# Nanobody designs against a Fretibacterium toxin-antitoxin repressor

The target is the cytotoxic translational repressor of a toxin-antitoxin stability system from Fretibacterium.

Target sequence: MMWTVTVMPTAEKQLARIPNPDKGRILAAIVALEDGIEGRDVRPLAGGRDYRLRVGKWRVLMDVDDENLAIYINRVGPRGDVYK

Starting nanobody, numbered sequentially: EVQLQASGGGFVQPGGSLRLSCAASGYNLAIYAMGWFRQAPGKEREFVSAIGRFSGGKTYYADSVKGRFTISRDNSKNTVYLQMNSLRAEDTATYYCAPAEFSENLRLESSYDYWGQGTQVTVSS

Modelled complex:
Amino acid sequence: MMWTVTVMPTAEKQLARIPNPDKGRILAAIVALEDGIEGRDVRPLAGGRDYRLRVGKWRVLMDVDDENLAIYINRVGPRGDVYK
Amino acid sequence: EVQLQASGGGFVQPGGSLRLSCAASGYNLAIYAMGWFRQAPGKEREFVSAIGRFSGGKTYYADSVKGRFTISRDNSKNTVYLQMNSLRAEDTATYYCAPAEFSENLRLESSYDYWGQGTQVTVSS
Repeated sequence: MMWTVTVMPTAEKQLARIPNPDKGRILAAIVALEDGIEGRDVRPLAGGRDYRLRVGKWRVLMDVDDENLAIYINRVGPRGDVYK
Repeated sequence: EVQLQASGGGFVQPGGSLRLSCAASGYNLAIYAMGWFRQAPGKEREFVSAIGRFSGGKTYYADSVKGRFTISRDNSKNTVYLQMNSLRAEDTATYYCAPAEFSENLRLESSYDYWGQGTQVTVSS
């Protein structure tokens, strides 16, 4: 795989509280990021390297480091709450 | 249902090397943290090593194995490995792998959801 994907501690805690099958769908979408973000439901956020991945009603906030081919999953939550 | 299979154990002389494998059928290991534990006869099961989920998963080691053992994962083969170098008699044990959905403390046996059969490692002169 080309990209290193790491789930950060806050996102791990948030994922733990999400019930299946939504948790499984989110995790599958995150593992797909190992192939990169092109063609995925990803949009940049204001500033820098911040992006959001959409998985149904859920949002995955991430830091994308193109130079090192690394993606850090920072937060996971419902679309209304994840930015707070 | 998840079926975990630990393999790669055997007999080896002190200073030798073995590579253990943990493979699953029925689900994708990439989405779980994975841990290796070992149990010698008459002793409690003890933590050996763990790796966080996904290709960027953080690695953890018991102090007794740091520098000698290396955990890794190959998500394309749905497999987690434990490379064991510089083996000592004290490493003799049955080695078990297990998945964790929650990764707050991967050193704790209680973090892991279930356990497959282990593989025997025997280090003897």

All structures and binding outcomes here are computed, and none has been tested by experiment.

## 1. S55H

The binder bearing S55H is predicted to engage the target less tightly than the reference, initially the starting design. Ser55 in CDR2 hydrogen-bonds to the target's Glu34 and to the backbone of its Trp3 and Val5. The mutant has no reliable pose, perhaps because an imidazole ring cannot fit where a small hydroxyl does.

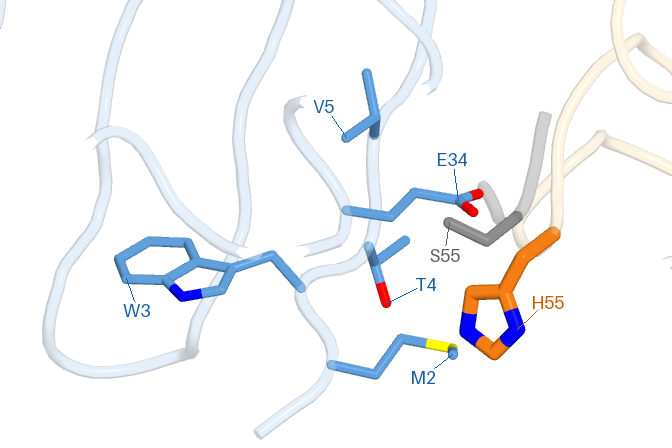
S55H near target Trp3, Val5 and Glu34, with the old side chain gray, the new one orange and target residues blue. Here and below, any dashes link polar atoms that lie close in one sampled model; the description keeps to bonds found in a majority of the models.

## 2. R53K and S103D

Here R53K and S103D are examined. Predicted binding is diminished. Arg53 in CDR2 forms a salt bridge with target Glu12, while Ser103 in CDR3 makes no steady contact. Lysine keeps the charge with less reach, and aspartate adds an acid, but no dependable pose shows which change matters.

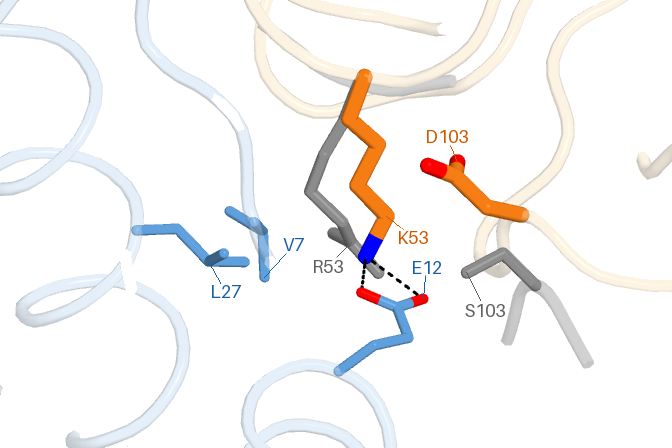
R53K and S103D with target Val7, Glu12 and Leu27.

## 3. R53I and F54Y

When introduced together, R53I and F54Y impair predicted binding and leave the pose uncertain. Phe54 in CDR2 rests on a hydrophobic patch formed by the target's strand residues Val5 and Val7 and helix residues Leu27, Ile30 and Val31. A tyrosine hydroxyl may be unwelcome there, although the salt bridge from binder position 53 is removed too.

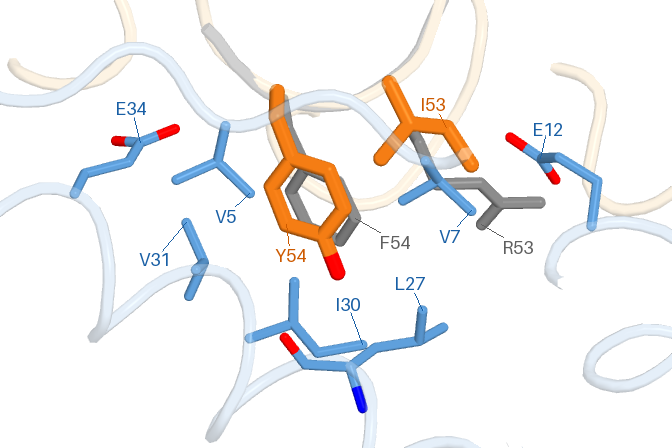
R53I and F54Y overlaid on the reference pose, near target Val5, Val7, Glu12 and Ile30.

## 4. A33H

The binder bearing A33H is expected to engage the target more tightly than the reference does. Ala33 in CDR1 has no steady contact, whereas the longer, polar histidine just reaches target Glu12. So light a touch does not fully explain the gain. This mutant becomes the reference.

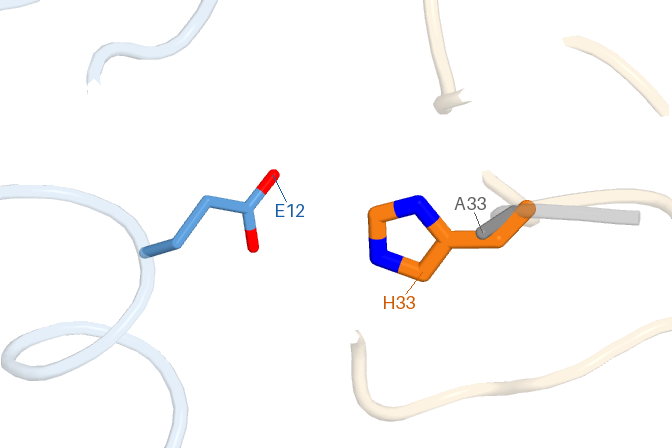
A33H beside target Glu12.

## 5. R53K and F54Y

This mutant combines R53K and F54Y. Predicted binding is greatly diminished, with no trustworthy pose. In the reference, Arg53 pairs with target Glu12 and lies against Leu27, but also sits near the like charge of target Lys23. Keeping a positive charge does not rescue a Tyr54 mutant, though neither change is tested alone.

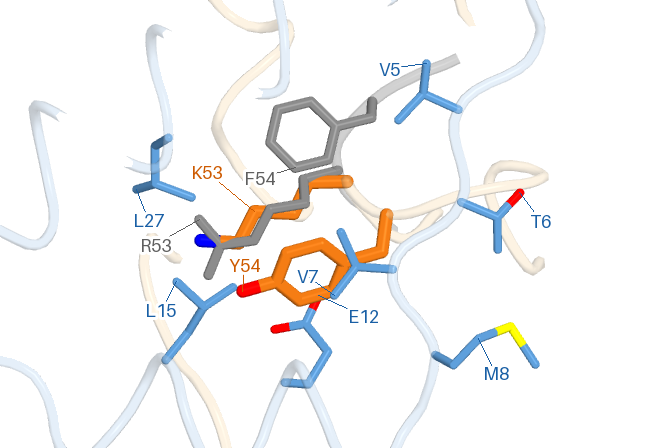
R53K and F54Y overlaid on the reference pose, near target Val5, Val7, Glu12 and Leu27.

## 6. G56L and S103Y

Introducing G56L and S103Y impairs modelled binding. The backbone of Gly56 in CDR2 hydrogen-bonds to the backbone of target Val5 and also to Thr6, while binder Ser103 grazes target Glu12. Both replacements add bulk, and leucine may disturb the close approach that glycine allows. No clear pose emerges to confirm this.

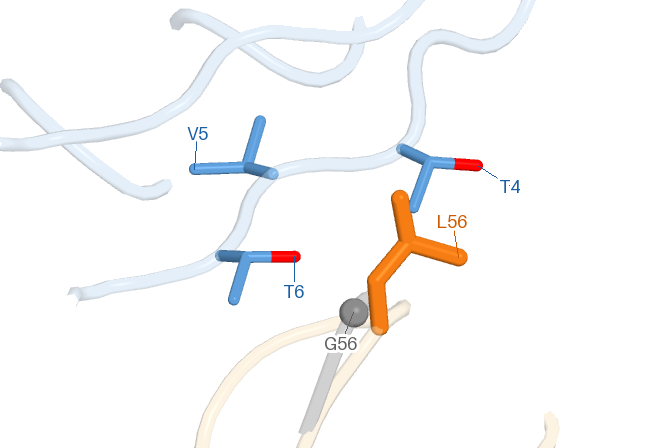
G56L overlaid on the reference pose, beside target Thr4, Val5 and Thr6.

## 7. R53M and G57L

The binder bearing R53M and G57L is predicted to engage the target far less tightly than the reference does. Methionine cannot reproduce Arg53's salt bridge to target Glu12, and leucine adds bulk where Gly57 in CDR2 only brushes target Val5. Crowding of the loop is plausible, but the pose is unresolved.

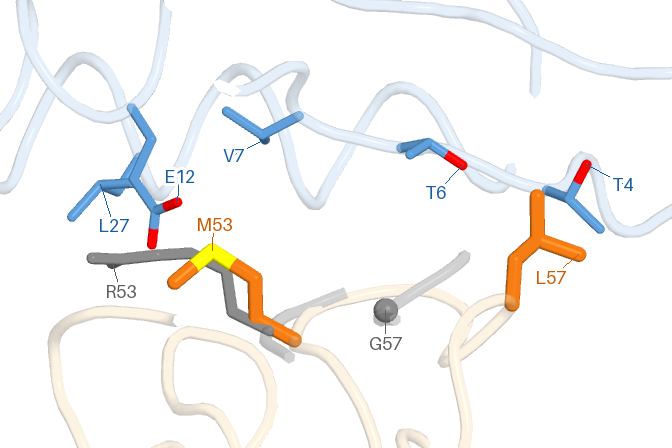
R53M and G57L with target Thr6, Val7, Glu12 and Leu27.

## 8. I31S and S55I

Here I31S and S55I are examined. Predicted binding falls sharply, and the binder finds no convincing pose. Ile31 in CDR1 lightly touches target Leu27 and Val31, so serine gives up a little hydrophobic surface. Isoleucine at binder position 55 may cost more, since it lacks a hydroxyl for the target's backbone and Glu34.

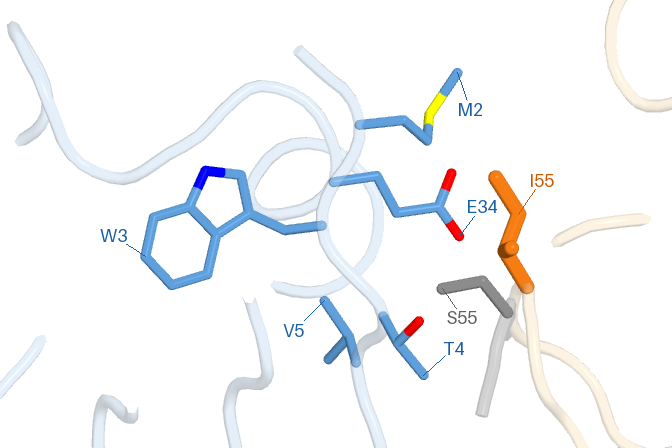
S55I near target Trp3, Val5 and Glu34.

## 9. S55T and D113K

When introduced into the binder, S55T and D113K improve predicted binding. Thr55 keeps a hydroxyl, still hydrogen-bonds to target Glu34 and now rests against Met2, but loses the bonds to the target's Trp3 and Val5 backbone. Position 113 in CDR3 has no steady contact before or after.

The pose shifts. Binder His33 and the Ser103 backbone gain hydrogen bonds to target Glu12, and binder Phe102 meets target Lys13. Meanwhile, Arg53 and Phe54 leave target Leu27, and Gly56 loses its backbone bond to target Val5. Neither change can be credited alone, and both enter the reference.

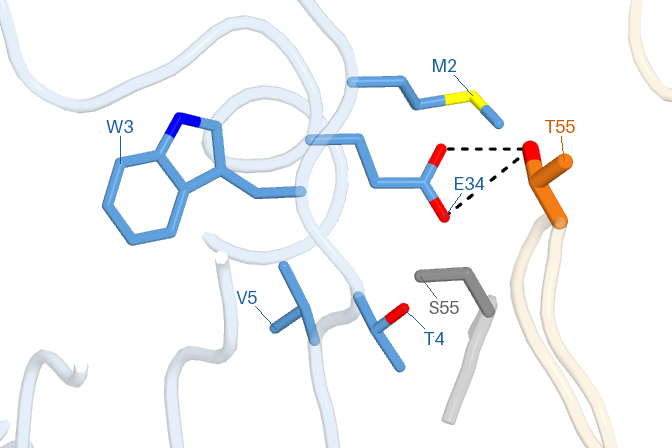
S55T near target Met2, Trp3, Val5 and Glu34.

## 10. I31T and R53S

The binder bearing I31T and R53S is predicted to engage the target far more tightly than the reference does. Thr31 packs against target Leu27, as isoleucine did. Ser53 gives up the salt bridge to target Glu12 and merely grazes Val5. Binder Thr55 now bonds to the target's Trp3 and Val5 backbone, and trades its side-chain hydrogen bond to Glu34 for packing.

The salt bridge is therefore dispensable in this background. A smaller residue at 53 may let CDR2 settle against the strand, though the two changes are not separated. Both are carried forward.

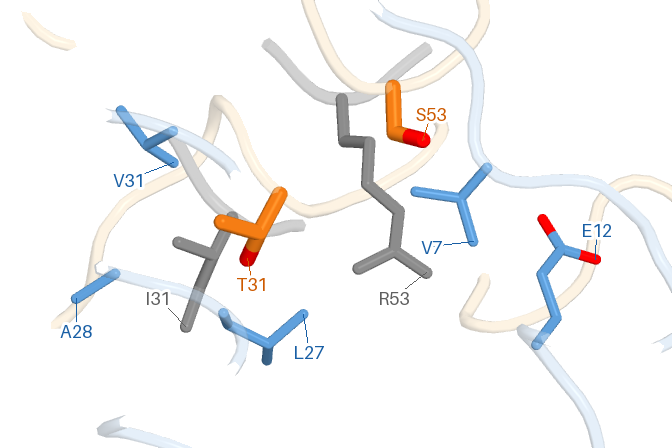
I31T and R53S with target Val7, Glu12, Leu27 and Val31.

## 11. E101Q and F102K

This mutant carries E101Q and F102K in CDR3. Predicted binding is much diminished, with no settled pose. Glu101 forms a salt bridge with target Lys23, and Phe102 lies across the target's helical Glu12, Lys13 and Ala16. The changes neutralize the acid and replace the ring with a positive charge near target Lys13, and either could be costly.

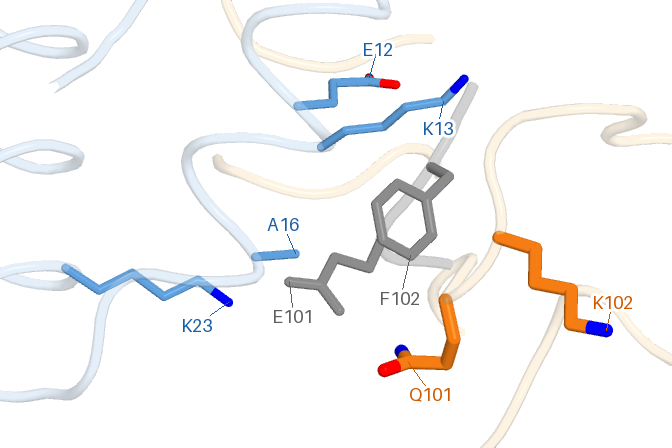
E101Q and F102K overlaid on the reference pose, near target Glu12, Lys13, Ala16 and Lys23.

## 12. F54R and G56N

Together, F54R and G56N severely impair predicted binding. In the reference, Phe54 covers target Val5, Val7, Ile30 and Val31, and Gly56 again pairs backbones with Val5. Arginine would bring charge into a hydrophobic patch, and asparagine may strain the loop. Both explanations are inferences, as the mutant has no reliable pose.

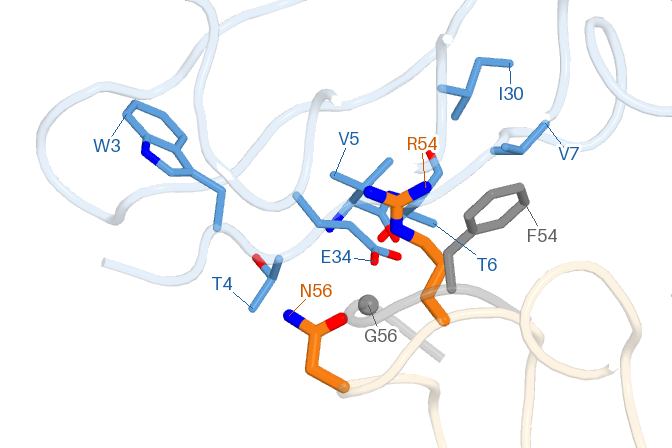
F54R and G56N overlaid on the reference pose, near target Val5, Thr6, Val7 and Ile30.

## 13. E101R and F102Y

The binder bearing E101R and F102Y is expected to engage the target much less tightly than the reference does, and its placement is uncertain. Arginine replaces the acidic partner of target Lys23 with a like charge. Tyrosine retains a ring for the target's helix, so repulsion is an appealing explanation, but the added hydroxyl may also contribute.

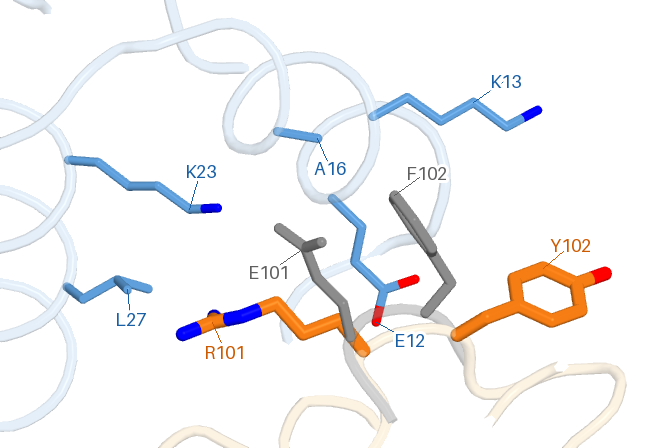
E101R and F102Y overlaid on the reference pose, near target Lys13, Ala16 and Lys23.

## 14. E101D and F102R

Here E101D and F102R are examined. Modelled binding drops steeply, again without a dependable pose. Aspartate keeps the negative charge but may fall short of target Lys23, while arginine removes the ring that covers target Glu12, Lys13 and Ala16. An acid at binder position 101 is not enough in this pairing.

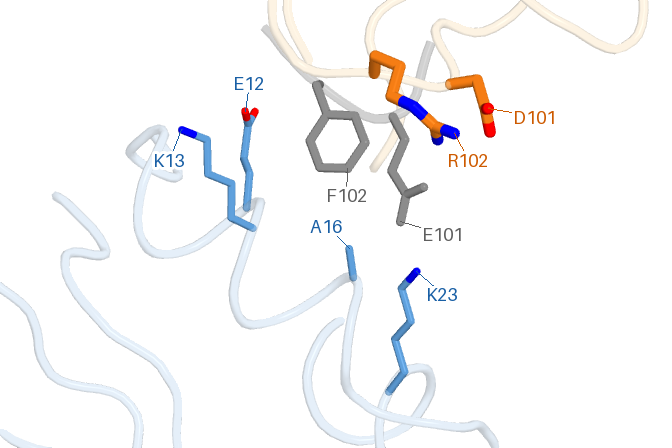
E101D and F102R overlaid on the reference pose, near target Glu12, Lys13, Ala16 and Lys23.

## 15. T55E and G57E

Introducing T55E and G57E strongly impairs predicted binding and leaves no clear pose. Glutamate at binder position 55 cannot donate threonine's hydrogen bonds to the target backbone and may repel target Glu34. The second glutamate adds bulk and charge where Gly57 skims target Val5.

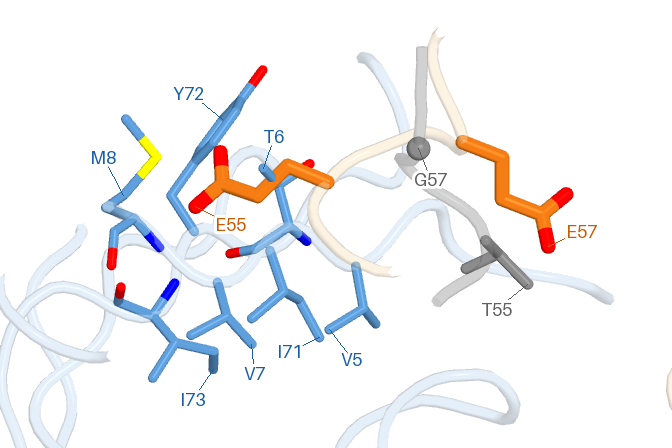
T55E and G57E overlaid on the reference pose, near target Val5, Thr6, Val7 and Tyr72.

## 16. L29I

The binder bearing L29I is predicted to engage the target about as tightly as the reference does. Neither side chain at this CDR1 position makes steady contact, which fits the neutral result. The reference keeps Leu29.

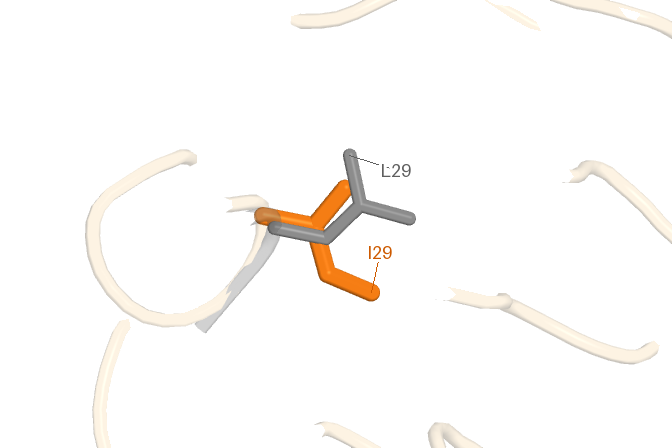
L29I, with no target residue close enough to be drawn.

## 17. N28F and T55W

This mutant pairs N28F with T55W. Predicted binding is greatly reduced, and no credible pose is found. Asn28 in CDR1 has only a glancing contact with target Val31, whereas Thr55 sits closely among target Met2, Trp3, Val5 and Glu34. Tryptophan probably overfills that site, although Phe28 may share the blame.

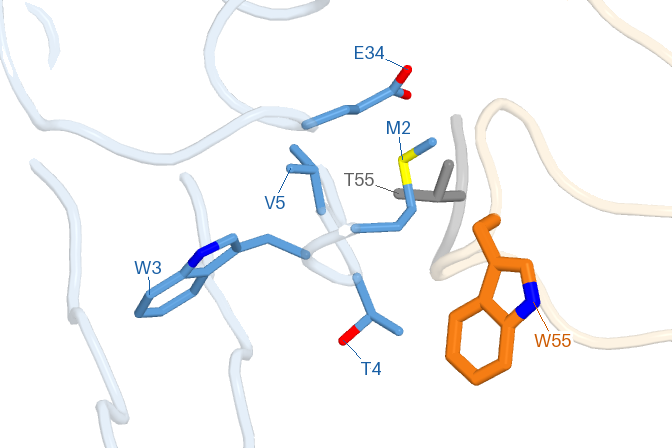
T55W overlaid on the reference pose, near target Met2, Trp3, Val5 and Glu34.

## What this target wants from a binder

The best design is mutant 10, carrying I31T, A33H, R53S, S55T and D113K. Its predicted binding is far better than the starting design's, and its interface is modelled with moderate confidence.

Final sequence: EVQLQASGGGFVQPGGSLRLSCAASGYNLATYHMGWFRQAPGKEREFVSAIGSFTGGKTYYADSVKGRFTISRDNSKNTVYLQMNSLRAEDTATYYCAPAEFSENLRLESSYKYWGQGTQVTVSS

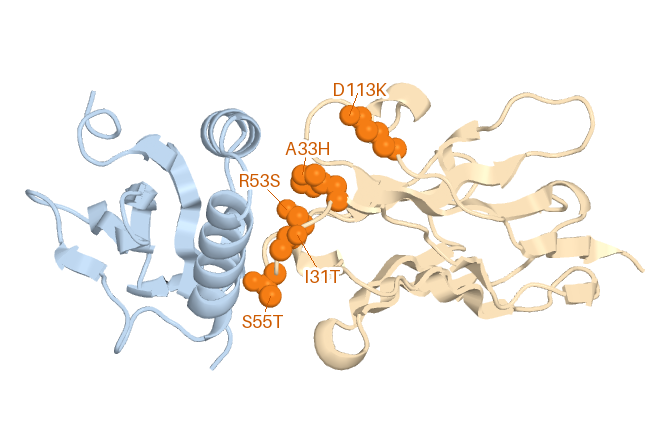
The final complex, with the target pale blue, the binder pale orange and side chains that differ from the start as orange spheres.

In CDR2, the predictions favor Phe54 on the hydrophobic patch of target Val5, Val7, Ile30 and Val31. They favor a small hydroxyl residue at 55, bonding to the target's Trp3 and Val5 backbone, and glycines at 56 and 57 beside the strand. Serine serves at 53 in combination with Thr31, which contacts target Leu27.

On the target's helices, the favored arrangement has binder His33 and Ser103 hydrogen-bonding to Glu12, binder Phe102 covering Glu12, Lys13 and Ala16, and binder Glu101 pairing with Lys23.

The predictions argue against bulk or charge at binder positions 55 to 57, added polarity or charge at 54 and 102, and replacing Glu101. Most of this evidence comes from paired changes, so the preferences at individual positions remain tentative.